Biochemist: The target is an ABM domain-containing protein from Marispirochaeta aestuarii: MIELQIFLEVLPGKEEKLKITFRDIFVPAVSIQQGFISVHLLKYGNAMRCYQIQLRFETEQMRLAWVASDEHQDSFPRLAELCSSVSWQGFELVN

The starting nanobody, numbered sequentially like the target, is: EVQLVESGGGLVQPGGSLRLSCAASGRTSSLNYTAWFRQAPGQEREFVAGINWEFFFTLYADSVRGRFTNSRDNSKNTLYLQMNSLRAEDTAVYYCAARDATGRVYLREPDAFDYWGQGTLVTVSS

Computed backbone of the complex, before any changes:
Amino acid sequence: MIELQIFLEVLPGKEEKLKITFRDIFVPAVSIQQGFISVHLLKYGNAMRCYQIQLRFETEQMRLAWVASDEHQDSFPRLAELCSSVSWQGFELVN
Amino acid sequence: EVQLVESGGGLVQPGGSLRLSCAASGRTSSLNYTAWFRQAPGQEREFVAGINWEFFFTLYADSVRGRFTNSRDNSKNTLYLQMNSLRAEDTAVYYCAARDATGRVYLREPDAFDYWGQGTLVTVSS
């Protein structure tokens, strides 16, 4: 089981659009992918306009297939365009 | 180190099209994010479009959205900028820029980029 954490610093005035875009465009796009387990949007309590997407897939191969998919290409850029900065890190669950 | 070489600039009439290429060489496996910038005479460099090397996502400046398309050829470490419906205000030197895969990526700031090409001139003449 793989978790990807995507850190998003959102542009001023764009937080509502980010939340709507996550719910209405990103979640439907990723939830139909083979190996999809879960996705969540978290807001940082101690940093202004900072969010994290936590995304889980069954395998790294299935996550890479998602990244290469048309659904990813048609959804993630719409989140990223609302951001000033982005970073990401992958994890393997060891439990 | 990474080297970036732009090509494909030239003279074109308004409404015309050009395709720019950015050939990357050297330690390209360390690149995280590549962007196109442009600079008109007497102006600062402005963001045009960005693309991730490892994961596909693309960003566009509002002024070019719908007219320009970023793409890549993974087998040749080459990025392309297809420019359609060109306007006089698109006249500029176009630069390819890239950054290493470290920390947070500031998507549109020139100071965030480690490597720059020499530039290719695009002239849109009415």

Every structure and binding outcome here comes from computation, not experiment.

What does F55M/G103N do?

Structural biologist: The starting nanobody has no reliable pose, so the partners of its Phe55 in CDR2 and Gly103 in CDR3 are unknown. Predicted binding is essentially unchanged. The mutant's placement is also uncertain, and the start remains our baseline.

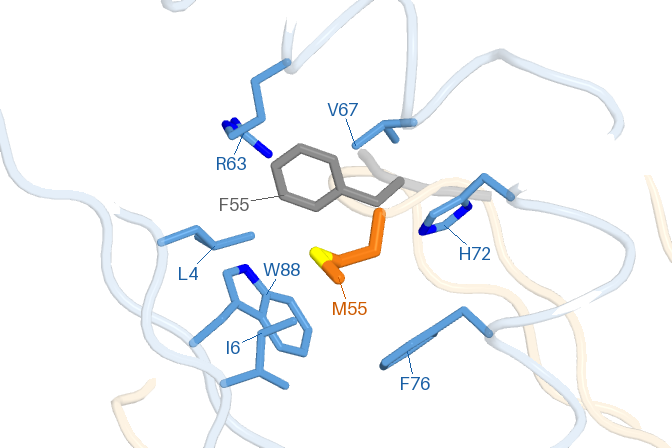
F55M near target Ile6, Phe76 and Trp88, with the old side chain gray, the new one orange and target residues blue. These views use one predicted model apiece and draw its polar contacts as dashes; the text goes by what most predictions agree on, which may be fewer bonds.

Biochemist: What about F57N/L59M/L107F?

Structural biologist: These replace hydrophobic residues in CDR2 and CDR3, their contacts unknown. Predicted binding is reduced, with no dependable pose to explain why.

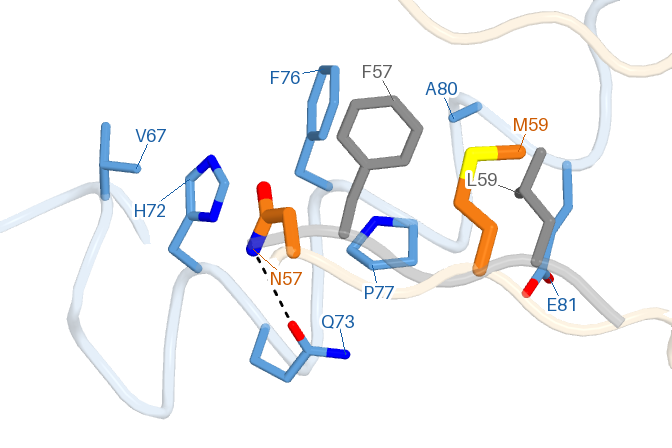
F57N/L59M with target Phe76, Pro77, Ala80 and Glu81.

Biochemist: And F57A/R108G?

Structural biologist: The binder gives up a ring and a positive charge, neither with known partners. This mutant comes out behind in the prediction, its placement still unresolved.

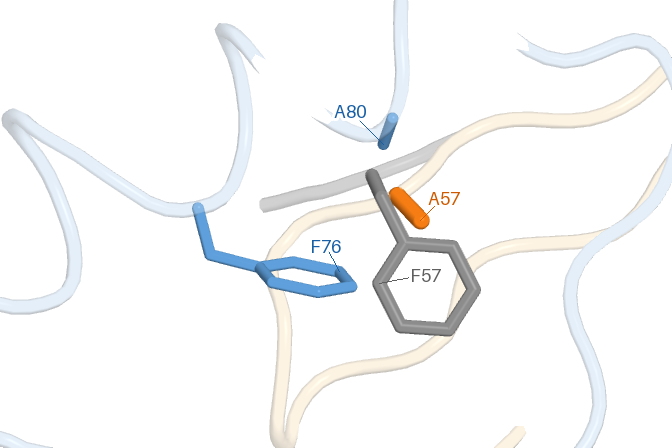
F57A near target Phe76 and Ala80, with the old binder overlaid on the new pose.

Biochemist: How does R104T/L107P fare?

Structural biologist: Neither CDR3 residue has assignable contacts. Predicted affinity is lower. Proline removes a backbone hydrogen-bond donor and restricts the loop, which might contribute.

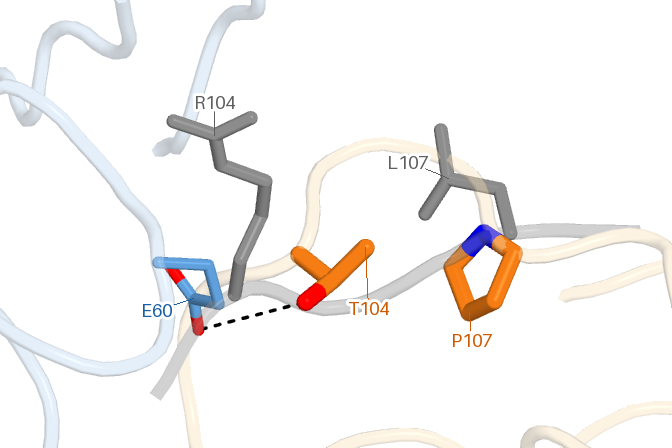
R104T/L107P near target Glu60, with the old binder overlaid on the new pose.

Biochemist: What of N52D/L59R/V105Y?

Structural biologist: This adds charges to CDR2 and a ring to CDR3, at positions whose surroundings are unclear. It is predicted to weaken binding, and the pose is too doubtful to interpret.

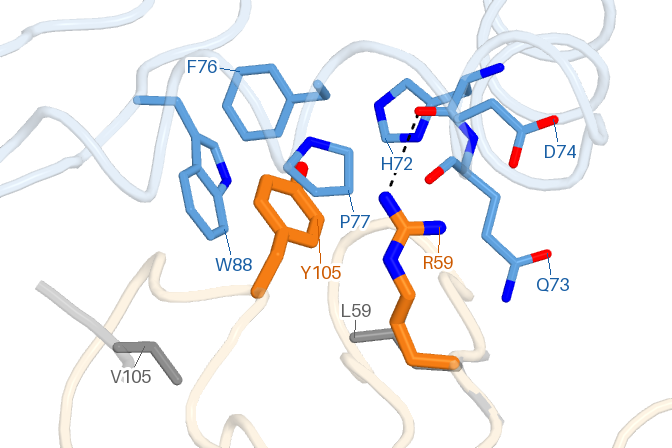
L59R/V105Y near target His72, Phe76 and Trp88, with the old binder overlaid on the new pose.

Biochemist: And F56L/R104N/V105M?

Structural biologist: Again the original contacts are unknown. Predicted binding is reduced, for no identifiable structural reason, so the baseline is still the start.

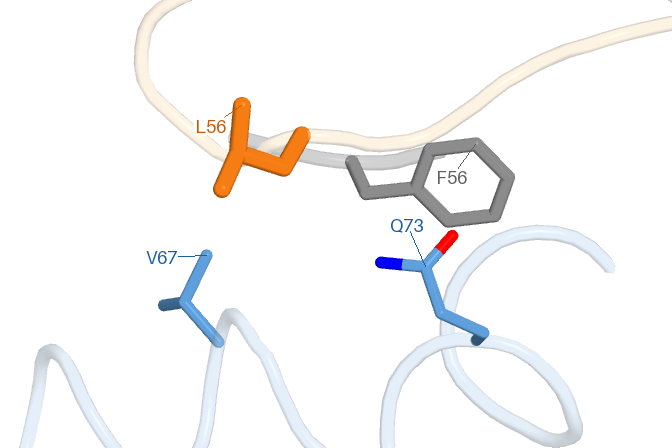
F56L with target Val67 and Gln73.

Biochemist: What happens with F55M/F56N/T58A?

Structural biologist: All three sit in CDR2, without established partners. The mutant comes out ahead in the prediction and becomes the baseline, now with a credible pose. Its Met55 nestles among target Ile6, Phe76, Val86 and Trp88, while its backbone hydrogen-bonds to target His72. Binder Asn56 hydrogen-bonds to target Gln73 and the Val67 backbone, and Ala58 grazes target Pro77. A flexible hydrophobic residue beside a polar one plausibly suits this junction of helix and sheet. Still, F55M brings no gain in the first mutant, so the credit belongs to the combination.

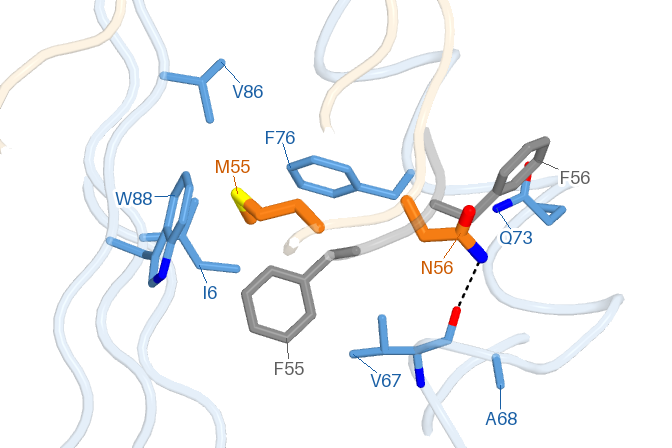
F55M/F56N with target Ile6, Val67, Gln73, Phe76 and Trp88.

Biochemist: From there, what does N52S/G103S/Y106A do?

Structural biologist: Binder Asn52 has no consistent partner, Gly103 brushes target Ser87, and Tyr106 rests against target Ser85. Predicted affinity is much lower. The pose becomes uncertain, perhaps partly because alanine cannot replace the tyrosine's broad surface.

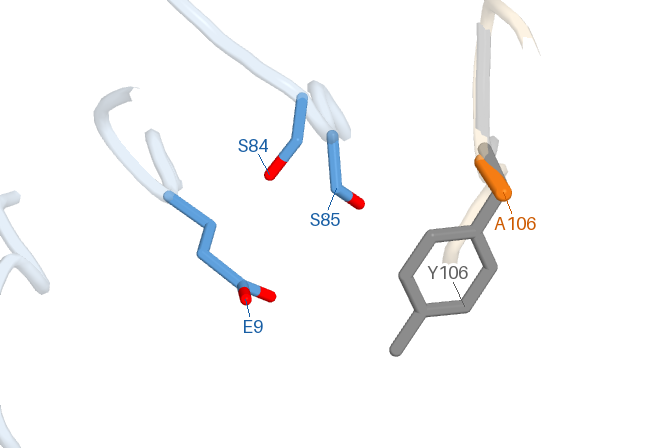
Y106A with target Glu9, Ser84 and Ser85.

Biochemist: And N32K/Y106N?

Structural biologist: Asn32 in CDR1 makes no stable contact, while Tyr106 covers target Ser85. The pair is predicted to diminish binding. Again no reliable pose emerges, consistent with a role for the ring, though the lysine could also matter.

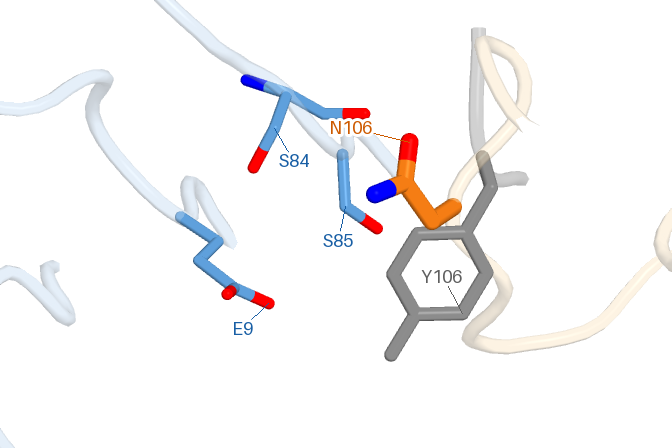
Y106N with target Glu9, Ser84 and Ser85.

Biochemist: What about F57M/Y106T?

Structural biologist: Binder Phe57 lies against the target's helical Phe76, Pro77 and Ala80, and Tyr106 against its strand at Ser85. Predicted binding is sharply reduced. The new contacts cannot be placed; removing both rings may loosen both loops' hold.

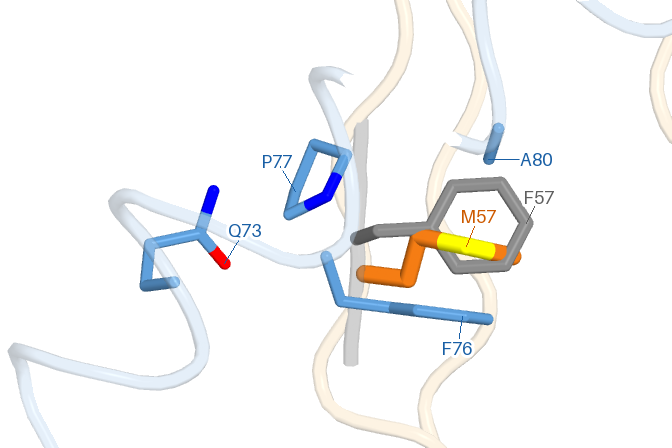
F57M with target Phe76, Pro77 and Ala80.

Biochemist: How does N32G/M55G fare?

Structural biologist: Binder Asn32 lacks a steady partner, whereas Met55 occupies the target's hydrophobic cluster. The mutant falls far behind in the prediction and loses its defined pose. Glycine probably leaves that cluster unfilled and makes the loops floppier.

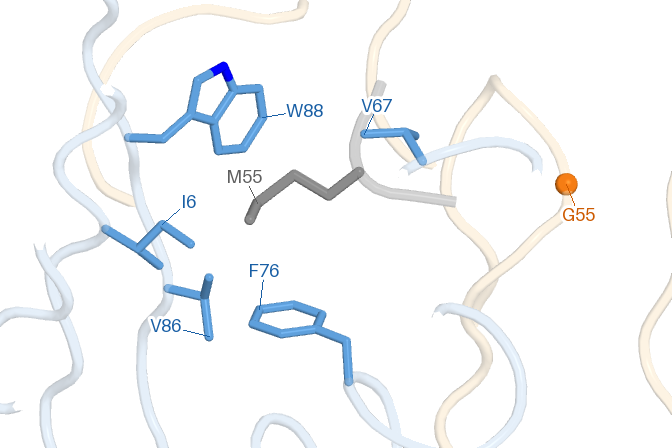
M55G near target Ile6, Phe76, Val86 and Trp88, with the mutant overlaid on the earlier pose.

Biochemist: And V105M/Y106I/L107M?

Structural biologist: This CDR3 stretch follows a target strand: Val105 and Leu107 pair backbone to backbone with target Val86 and Ser84, flanking the Tyr106 contact. Predicted affinity is lower. Both pairings survive, and Met107 touches target Cys83, Ser85 and Val86. However, Ile106 only skims the strand, position 105 loses its backbone bond to target Ser85, and binder Met55 leaves target Val86. Every mutant replacing Tyr106 trails, suggesting its ring matters, though none isolates it.

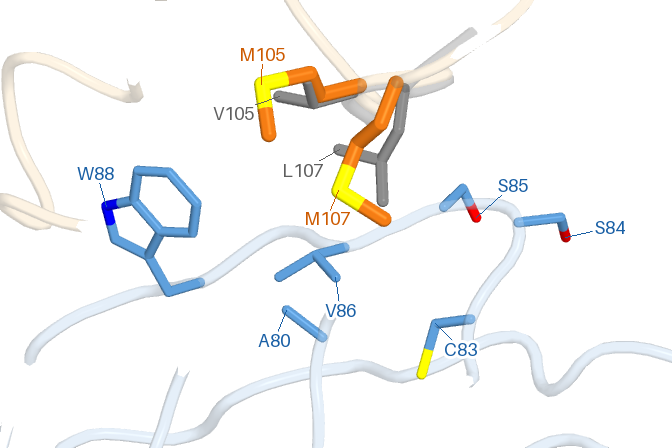
V105M/L107M with target Cys83, Ser84, Ser85, Val86 and Trp88.

Biochemist: What does S29F/R99Q/G103N do?

Structural biologist: Ser29 in CDR1 and Arg99 in CDR3 have no lasting target contact, and Gly103 just reaches target Ser87. The set is predicted to boost binding greatly and becomes the baseline. Phe29 and Gln99 remain unengaged, and Asn103 only brushes target Ser87 and Trp88. Yet binder Arg104, Val105 and Leu107 gain packing against target Phe7, Trp88 and Cys83, respectively, so CDR3 may settle more snugly. Binder Met55 leaves target Val86 here too, suggesting that contact is dispensable.

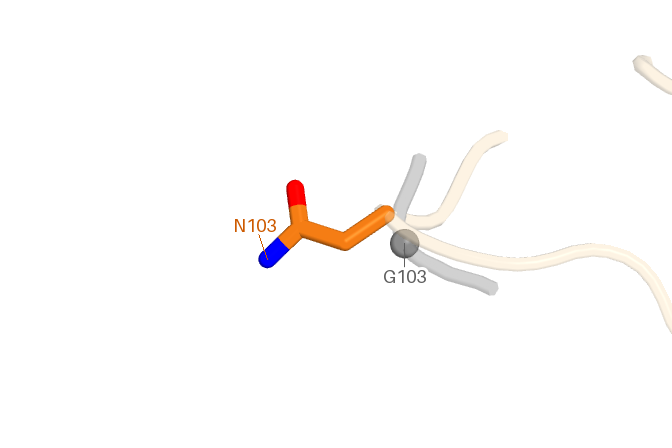
G103N, with no target residue close enough to draw.

Biochemist: What about N52W/F57I/L59F?

Structural biologist: Binder Asn52 now touches target Trp88, Phe57 sits against the helix, and Leu59 meets target Ala80 and Glu81. Predicted binding is greatly reduced. Trp52 reaches target Phe76, Val86 and Trp88, Ile57 trades target Ala80 for His72, and Phe59 trades target Glu81 for Pro77. Despite some gains elsewhere, binder Met55 loses target Ile6 and Phe76, and binder Glu54 loses its hydrogen bond to Trp88. The bulky new tryptophan may crowd out the methionine.

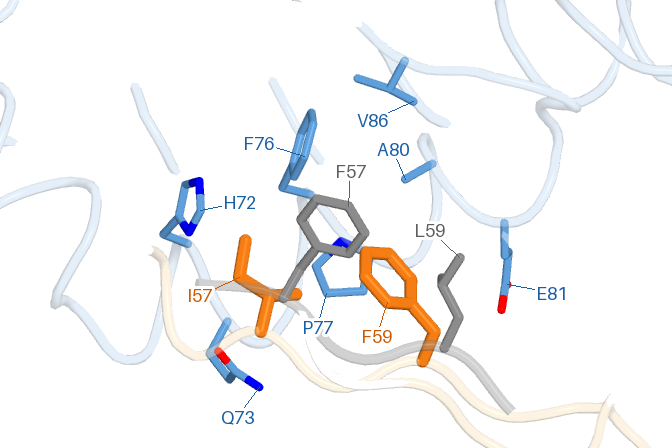
F57I/L59F with target His72, Phe76, Pro77, Ala80 and Glu81.

Biochemist: And N56H/L107M?

Structural biologist: Asn56 bonds to the target's Val67 backbone; Leu107 contacts target Cys83, Ser84 and Val86. These edits are predicted to weaken binding substantially. His56 leans on Val67 without that bond, though its backbone bonds to target Gln73. Met107 keeps the strand pairing but shifts its packing from Ser84 to target Ala80. Either change could be responsible.

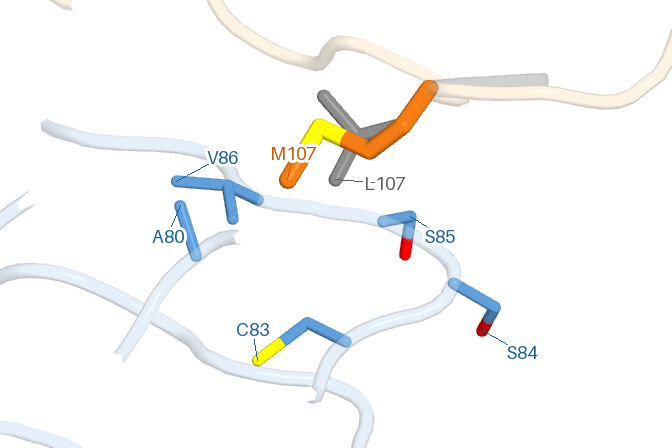
L107M with target Ala80, Cys83, Ser84 and Val86.

Biochemist: How does L31I/W53S fare?

Structural biologist: Neither Leu31 in CDR1 nor Trp53 in CDR2 consistently touches the target. Predicted binding is improved, making this the baseline. The replacements stay unengaged too, while binder Asn56 gains packing against target Gln73. The contacts explain little; an effect on loop shape is possible.

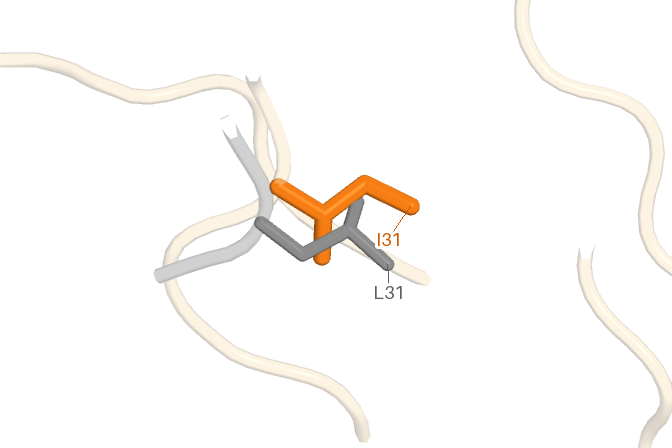
L31I, with no target residue close enough to draw.

Biochemist: What happens with F57V/N103Q/R108F?

Structural biologist: Phe57 covers target Phe76, Pro77 and Ala80, the Asn103 backbone bonds to target Ser87, and Arg108 bonds to the target backbone at Glu81 and Cys83. Predicted affinity is far lower. Val57 misses Ala80, Gln103 only grazes the strand, and Phe108 touches Glu81 without those hydrogen bonds. Binder Met55 and Leu107 also lose packing against target Ile6 and Ser84, respectively. These losses probably add up.

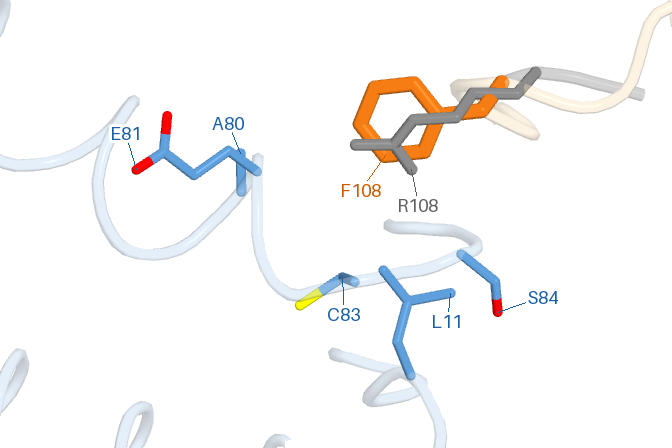
R108F with target Leu11, Glu81, Cys83 and Ser84.

Biochemist: Which design is best overall?

Structural biologist: The one carrying S29F/L31I/W53S/F55M/F56N/T58A/R99Q/G103N, far ahead of the start in the prediction and with a confidently modelled interface: EVQLVESGGGLVQPGGSLRLSCAASGRTFSINYTAWFRQAPGQEREFVAGINSEMNFALYADSVRGRFTNSRDNSKNTLYLQMNSLRAEDTAVYYCAAQDATNRVYLREPDAFDYWGQGTLVTVSS

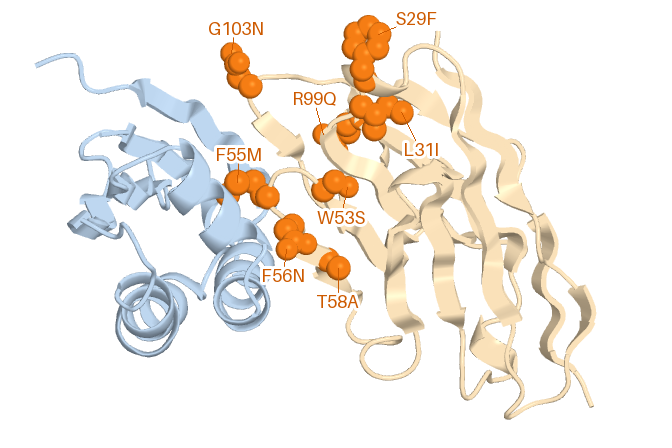
The final complex, with the target pale blue, the binder pale orange and side chains differing from the start as orange spheres.

Biochemist: What does this target want from a binder?

Structural biologist: The predictions favor gripping its helix and neighboring strand together. In CDR2, that means flexible, hydrophobic Met55 against target Leu4, Ile6, Phe76 and Trp88, polar Asn56 bonding to the target's Val67 backbone, and aromatic Phe57 with aliphatic Leu59 along the helix. Binder Asn32, Asn52 and Glu54 surround target Trp88, and framework Arg65 forms a salt bridge with target Glu81.

In CDR3, they favor backbone bonds from Asn103, Val105 and Leu107 to the target strand, with aromatic Tyr106 over target Ser85. Arginines flank this pairing: Arg104 forms a salt bridge with target Glu9, and Arg108 bonds to the target backbone.

They disfavor stripping the side chain at binder position 55, removing the rings at 57 or 106, crowding 52, or replacing Asn56, Leu107 or either CDR3 arginine. Since every mutant combines edits, each of these preferences remains an inference.